The target is KaiB, a bacterial circadian clock protein. The site is a helix face and the strand beside it, and the binder is a nanobody, numbered sequentially along its chain. All structures and effects on binding here come from computer prediction, not from laboratory measurement.

Target sequence: MRRKASAPRDRPRGEQKWDFRLYVAGQTARSIAAVQNLNRICEEYAAVGCKIRVIDVMKCPQVAAGEQIVALPTLVLRVPGGPSRRVIGDLSNTEKVLTGLRLRP

Starting binder: QVQLVESGGGLVQAGGSLRLSCAASGFTENVLNMHWYRQAPGKEREWVAAIELTGNPTHYADSVKGRFTISRDNAKNTVYLQMNSLKPEDTAVYYCNVVTFELNAEIKRYWGQGTQVTVSS

Backbone model:
């Protein structure tokens, strides 16, 4: 797909929807920024689209422990058949996010 | 009941202007972003512009930068797209898209029914 204001292009067969979980410390400005940044990345770069679930670890700290979340916000990309990939922070640097999750070709 | 109603489309000569509106109602979730998309005949839907709720940052597709302006009126819960210097290539059905978020849920996306913009040469 094109690098910026991209519309969906002719998509490779078998490409999967990106499956994200975003772990946050309640509904704060930092949490909202991370959600906004993630959604923008999905709209611009995810050829088949994204599933984004926002998880508030302040209501259930055991969720953070079970996922080995050591800082917030943390973005987790679920990878079928493999280990999850993750990026910490408010996701403001799109290239760092895409590179860190190995979502660039 | 969630509703997104676009209006302001029509026929305009090249070089002209239109202002689209998207009136949003019935949301109980936090509105995260509002977008305009467009779909020309025989083409896939493409993103045009976005306005983020926090801080009101705006973003534009390269094809419309400098010509289109997205804005919002919180009192009316309405998003606008001011379209200047219109070209025949801007002819499309324009759709409002609202992204909402709640903690411990998936992000939700809502679409309007669209408004036709036709730019004649």
């Amino acid at each position: 797909m094109r690098r910026k204001a991209s519309a969906p292009r002719d998509r490779p067969r078998g490409e999967q929807k990106w499956d994200f979980r975003l772990y946050v410390a309640g509904q704060t400005a930092r949490s909202i920024a991370a959600v906004q940044n993630l959604n923008r990345i999905c709209e611009e770069y995810a050829a088949v689209g994204c599933k984004i679930r926002v998880i508030d670890v302040m209501k259930c700290p055991q969720v953070a422990a079970g996922e080995q979340i050591v800082a917030l916000p943390t973005l987790v990309l679920r990878v079928p058949g493999g280990p999850s990939r993750r990026v910490i922070g408010d996701l403001s640097n799109t290239e760092k996010v895409l590179t860190g999750l190995r979502l660039r070709p | 009941q969630v509703q997104l109603v676009e209006s302001g489309g029509g026929l305009v000569q090249a070089g002209g202007s239109l202002r689209l509106s998207c009136a949003a109602s019935g949301f109980t979730e936090n509105v995260l972003n509002m977008h305009w998309y467009r779909q020309a005949p025989g083409k896939e839907r493409e993103w045009v512009a976005a306005i983020e709720l926090t801080g009101n940052p705006t973003h534009y597709a390269d094809s419309v930068k400098g010509r289109f302006t997205i804005s919002r009126d919180n009192a009316k819960n309405t998003v606008y797209l001011q379209m200047n210097s219109l070209k025949p290539e801007d002819t499309a059905v324009y759709y409002c898209n609202v992204v909402t978020f709640e903690l411990n849920a998936e992000i939700k996306r809502y679409w309007g029914q669209g408004t036709q913009v036709t730019v004649s040469s």

The binder's CDR3 loop pairs backbone to backbone with target I52 and V54, while CDR1 and CDR2 meet the helix around target Q36 and R40. Each step makes swaps in the binder and is compared with the parent sequence, the best design so far.

F101 rests on target Q27, I32 and V35, and I107 on target V35 and I52. Would you regret ordering F101H+I107M?

Prediction: Probably; binding gets far worse. No reliable bound arrangement emerges. Polar histidine and flexible methionine may fit this greasy patch poorly, though their effects cannot be separated.

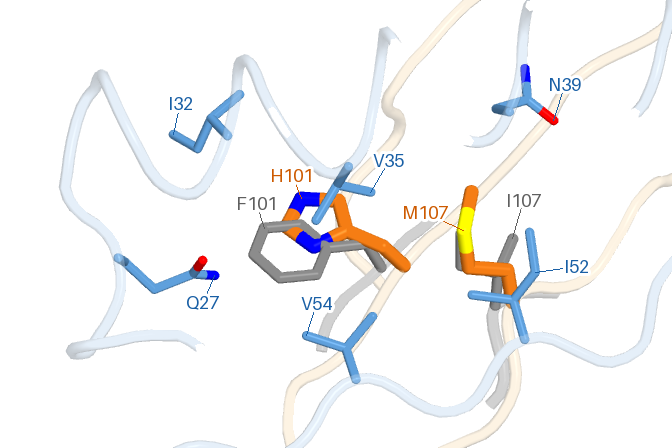
F101H+I107M near target I32, V35 and I52, with old side chains gray, new ones orange and target residues blue. The close-ups each come from a single predicted structure, whose polar contacts are dashed; the text goes by what most predictions agree on, which may be fewer bonds.

L103 touches target G26, Q27 and D56, and A105 pairs with the backbone of target V54. Does the binder bind better with L103F+A105G?

Prediction: Yes, better, and both swaps enter the parent sequence. F103 spreads across target V24, Q27, S31, I32, V54 and D56, while G105 keeps the pairing. The ring probably fills a hollow, and glycine may help the loop settle.

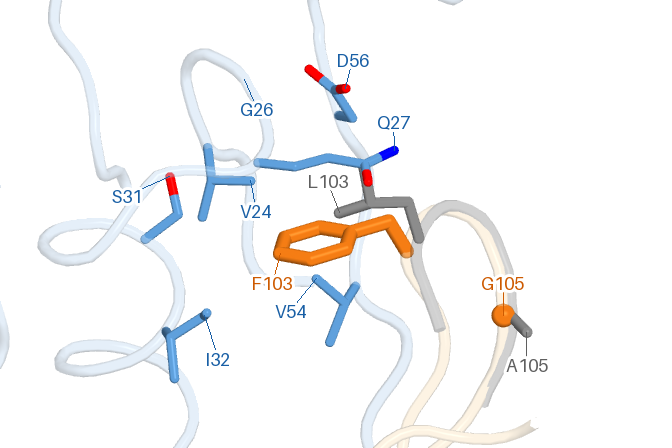
L103F+A105G beside target V24, Q27, S31, I32, V54 and D56.

P57, in CDR2, has no lasting contact with the target. What is your best estimate: does P57R strengthen, weaken or preserve binding?

Prediction: Preserves it, by this estimate, and the parent stays. R57 sits near the similarly charged target R40, while binder W47 reaches target R3. Any repulsion seems small or offset.

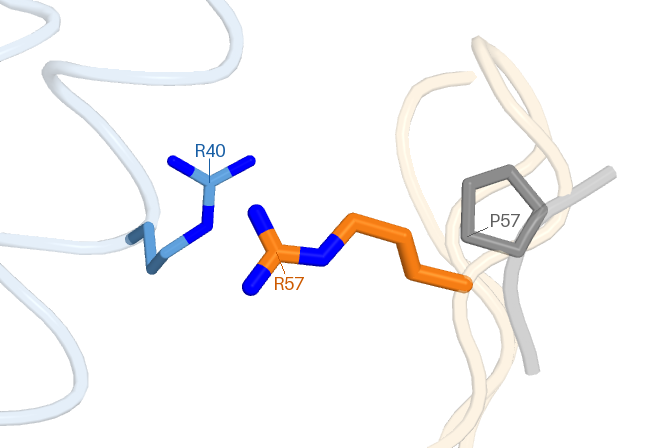
P57R near target R40.

E52 hydrogen-bonds to target Q36 and forms a salt bridge with target R40; N104 bonds to the backbone of target V54 and D56. How does E52L+N104F affect the thermodynamic favourability of binding?

Prediction: It is essentially unaffected, so neither swap is kept. L52 leans on target Q36, and F104 on target I55 and K59. New packing may compensate for the lost polar bonds.

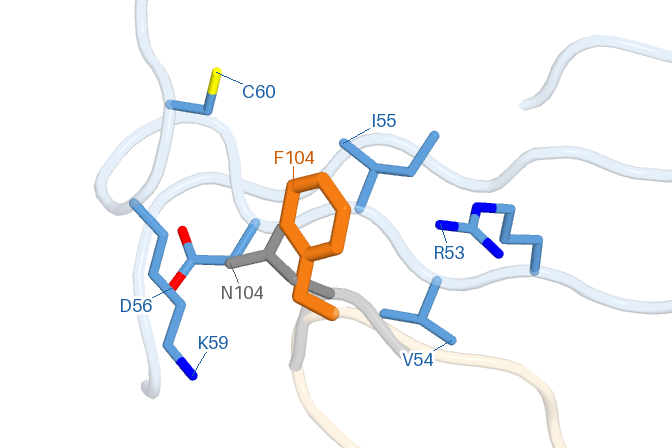
N104F among target V54, I55, D56 and K59.

L32 lies against target V35, Q36 and N39, and G105 pairs with target V54. Is L32I+G105R an upgrade or a downgrade?

Prediction: A large downgrade. The new isoleucine keeps target V35 and Q36, but R105 only grazes the strand and loses the backbone pairing. A long side chain may disrupt that pairing, although L32I could contribute.

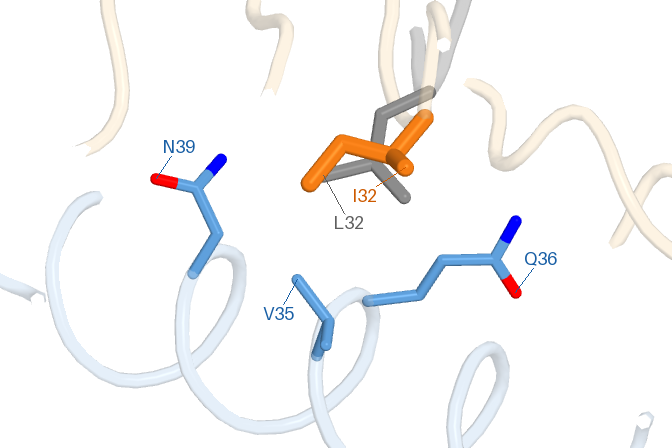
L32I beside target V35, Q36 and N39.

H35 hydrogen-bonds to target E43, while R109 forms a salt bridge with it and bonds to target N39. Suppose someone swapped in H35Y+R109N: would that be an upgrade?

Prediction: No, a steep downgrade. Y35 bonds to target N39, and N109 hardly reaches target E43. Leaving that acid without either partner is a plausible cause.

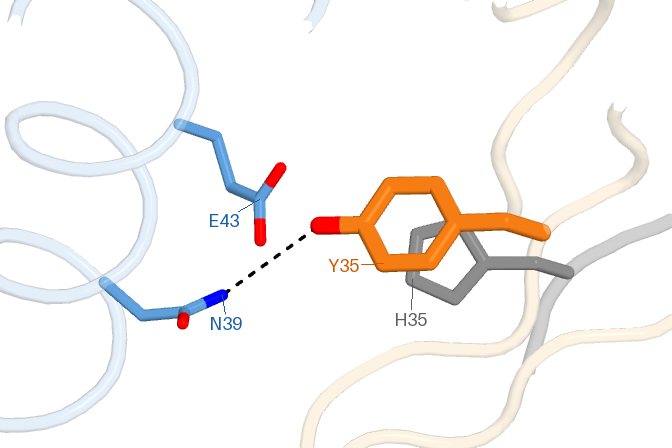
H35Y near target N39 and E43.

H35 still has its hydrogen bond to target E43 in the parent. Would you regret ordering H35A?

Prediction: Not really; binding is about unchanged, and the parent stays. Alanine scarcely meets target E43, but binder W47 now rests against it. The histidine's bond looks dispensable, so the previous loss more likely came from R109N or tyrosine's bulk.

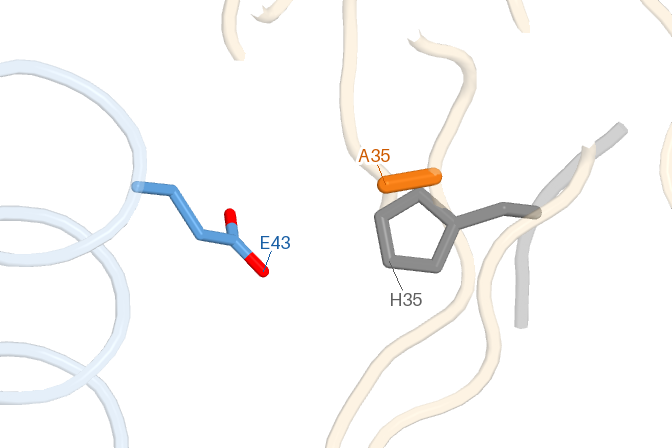
H35A near target E43.

V99 only brushes target N39 and E43, both of which R109 engages. Does the binder bind better with V99E+R109I?

Prediction: No, far worse. The binder shifts, I109 finds no stable partner, and E99 bonds to target N39 but lies near target E43. Replacing a salt bridge with neighbouring negative charges probably hurts.

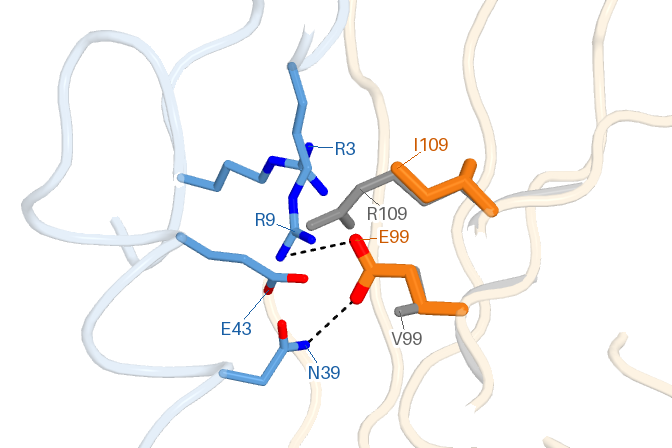
V99E+R109I with target N39 and E43, the old binder laid onto the new pose.

N33, in CDR1, hydrogen-bonds to target Q36. Would you estimate that N33Y strengthens, weakens or preserves binding?

Prediction: Weakens it greatly, by this estimate. Y33 bonds to the backbone of target Q36 and presses on target N39, while binder L32 and E52 lose packing there. The ring seems to crowd its neighbours.

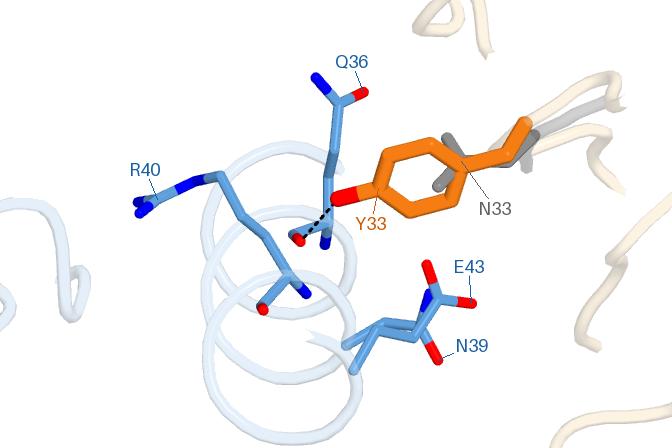
N33Y beside target Q36, N39, R40 and E43.

P57 remains clear of the target, while I107 packs against target I52 and pairs with its backbone. How does P57R+I107V affect the favourability of binding?

Prediction: It goes up, and both swaps join the parent. V107 keeps the same contacts, R57 again neighbours target R40, and binder F101 gains target V54. Since P57R alone changed little, the smaller valine probably helps, perhaps by letting the loop sit closer.

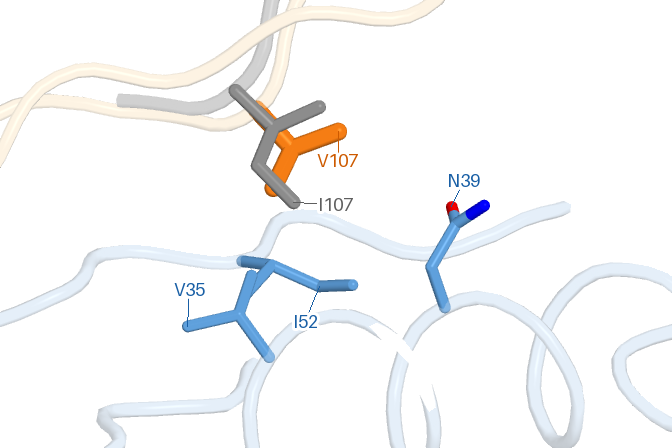
I107V near target V35, N39 and I52.

L32 lies along target V35, Q36 and N39, and F103 covers the patch around target V24, I32 and V54. Is L32Q+F103L an upgrade or a downgrade?

Prediction: A severe downgrade. The binder has no dependable placement, so no new contacts can be read. Reducing hydrophobic contact in two loops at once may be too much.

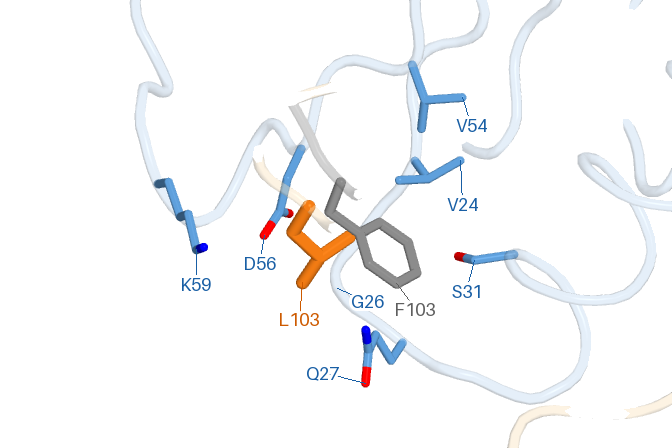
F103L near target V24, Q27, S31 and V54.

N30 just grazes target I32, which F103 packs against. Suppose someone swapped in N30K+F103L: would that be an upgrade?

Prediction: No, a downgrade. K30 makes little contact, and L103 falls back to target G26, Q27 and D56. Losing the ring's broad coverage is the likely cost, though lysine may share the blame.

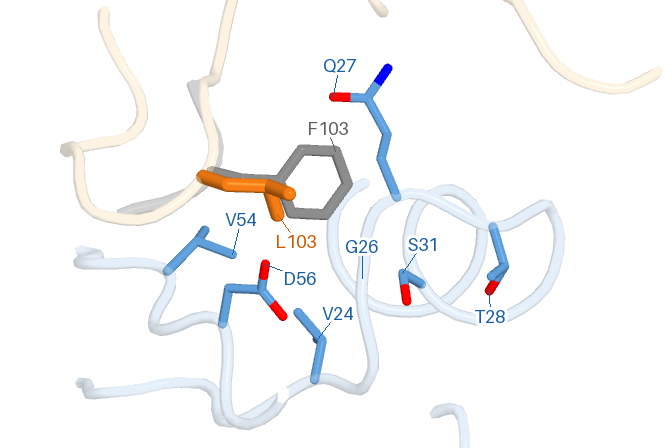
F103L beside target G26, Q27, V54 and D56.

G105 pairs with target V54, and E106 forms salt bridges with target K51 and R53. Would you regret ordering G105I+E106L?

Prediction: Probably; binding gets much worse. No credible complex forms. Isoleucine may crowd the strand pairing, and leucine cannot balance the two positive charges.

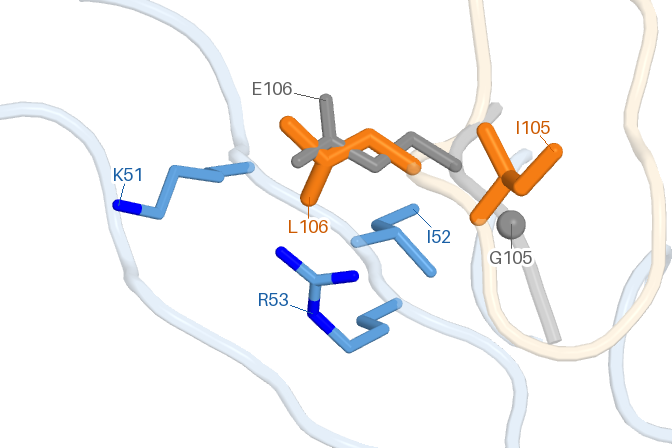
G105I+E106L near target K51, I52 and R53.

R57 sits near target R40, and G105 meets target V54 through its backbone. Does the binder bind better with R57P+G105A?

Prediction: No, worse. P57 loses touch with the target, and A105 keeps the pairing, but binder E106 loses its bridge to target R53. Position 57 mattered little on its own earlier, which suggests that even a methyl group at 105 is unwelcome.

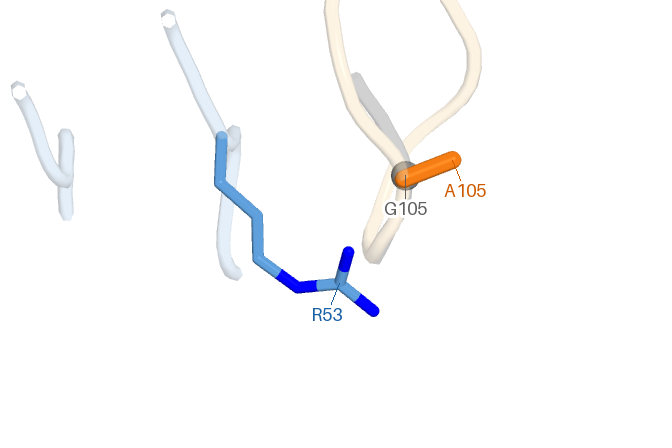
G105A near target R53.

F101 rests on target I32, V35 and V54, and V107 on target I52. What is your estimate for F101W+V107I: stronger, weaker or preserved binding?

Prediction: Weaker, by this estimate. Both new residues keep those partners, but binder F103 loses target I32 and V54. The added bulk, from either swap or both, may push it aside.

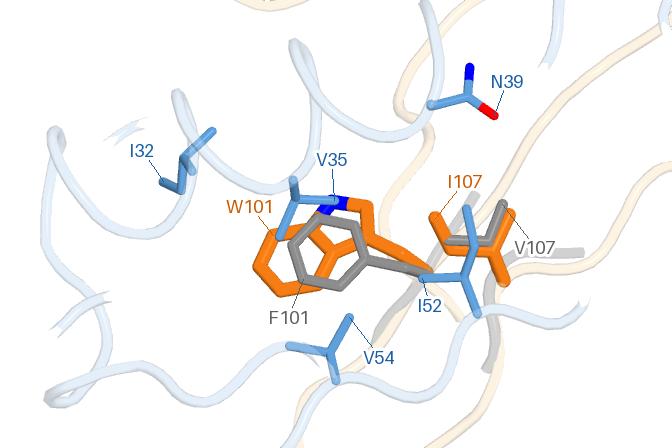
F101W+V107I among target I32, V35, I52 and V54.

L32 contacts target V35, Q36 and N39, while N104 bonds to the backbone of target V54 and D56. How does L32Y+N104R affect the favourability of binding?

Prediction: It goes down sharply. The binder finds no trustworthy position, so contacts cannot explain the loss. Position 104 accepted a bulky ring in an earlier pair, making arginine's charge or crowding by tyrosine likelier causes.

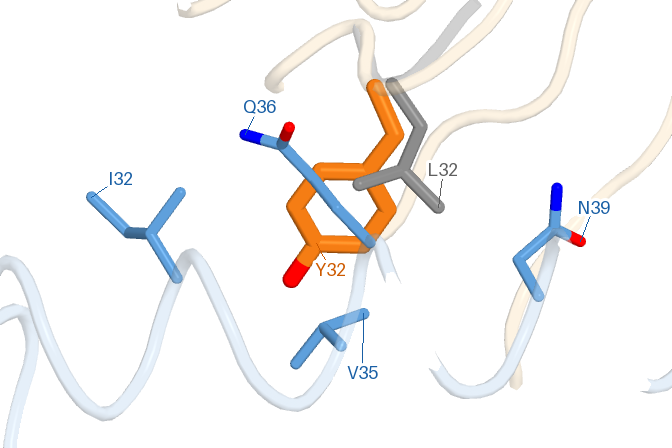
L32Y beside target I32, V35, Q36 and N39.

N30 makes only glancing contact with target I32. Is N30V an upgrade or a downgrade?

Prediction: An upgrade, and it enters the parent. V30 packs against target I32 and binder L53 gains a backbone bond to target Q36, although binder L32 loses several contacts. A small nonpolar side chain probably suits this hydrophobic neighbour better than an amide.

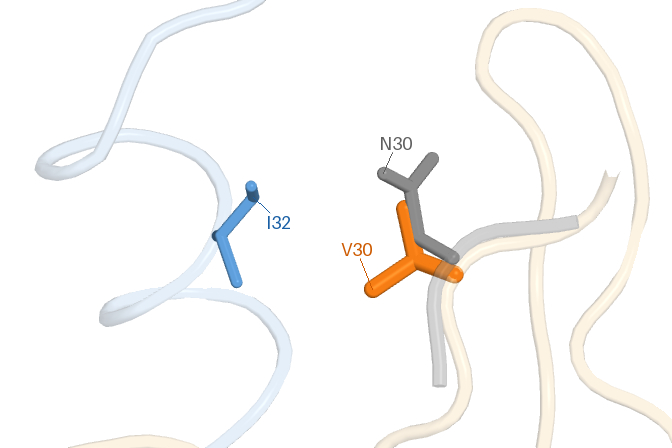
N30V next to target I32.

F103 spans target V24, Q27, S31, I32, V54 and D56. Suppose someone swapped in F103S: would that be an upgrade?

Prediction: No, a major downgrade. No convincing bound arrangement remains. Small, polar serine presumably leaves the hollow empty, and this lone swap marks the ring as a likely anchor.

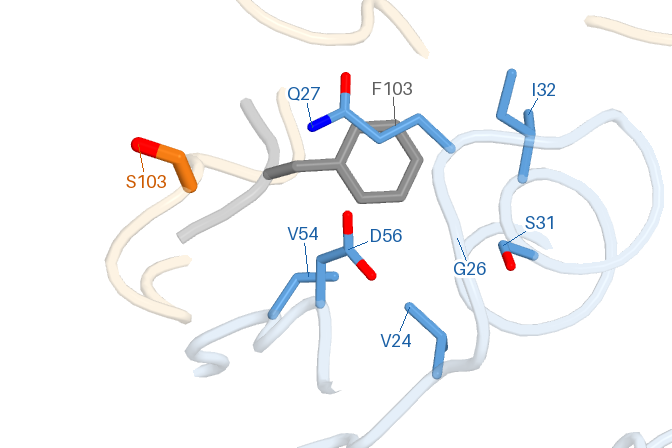
F103S near target V24, Q27, I32 and V54, the variant laid onto the earlier design's pose.

The best design carries N30V+P57R+L103F+A105G+I107V and is predicted to bind far better than the start, with a confidently modelled interface.

Final binder: QVQLVESGGGLVQAGGSLRLSCAASGFTEVVLNMHWYRQAPGKEREWVAAIELTGNRTHYADSVKGRFTISRDNAKNTVYLQMNSLKPEDTAVYYCNVVTFEFNGEVKRYWGQGTQVTVSS

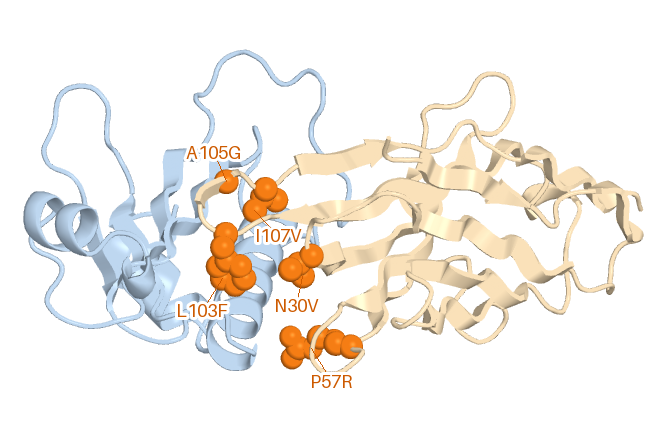
The final complex, with the target pale blue, the binder pale orange and side chains that differ from the start as orange spheres.

The predictions favor a binder that fits nonpolar side chains between the target's helix and strand. Phenylalanine at 103 has the clearest support, covering target V24, I32 and V54. Phenylalanine at 101 adjoins it over target V35, and valine at 30 meets target I32. Along the strand, they favor backbone pairing with target I52 and V54, using glycine at 105 and valine at 107.

Around that core, they favor keeping E106 opposite target K51 and R53, R109 opposite target E43, and L32 and N33 against target Q36, although of these only N33 was changed alone. Positions 35, 52, 57 and 104 appear more forgiving of some swaps. The changes to avoid, by these predictions, are a smaller side chain at 103, a bulky ring at 33 and, less certainly, extra bulk at 101, 105 or 107 or an acid facing target E43.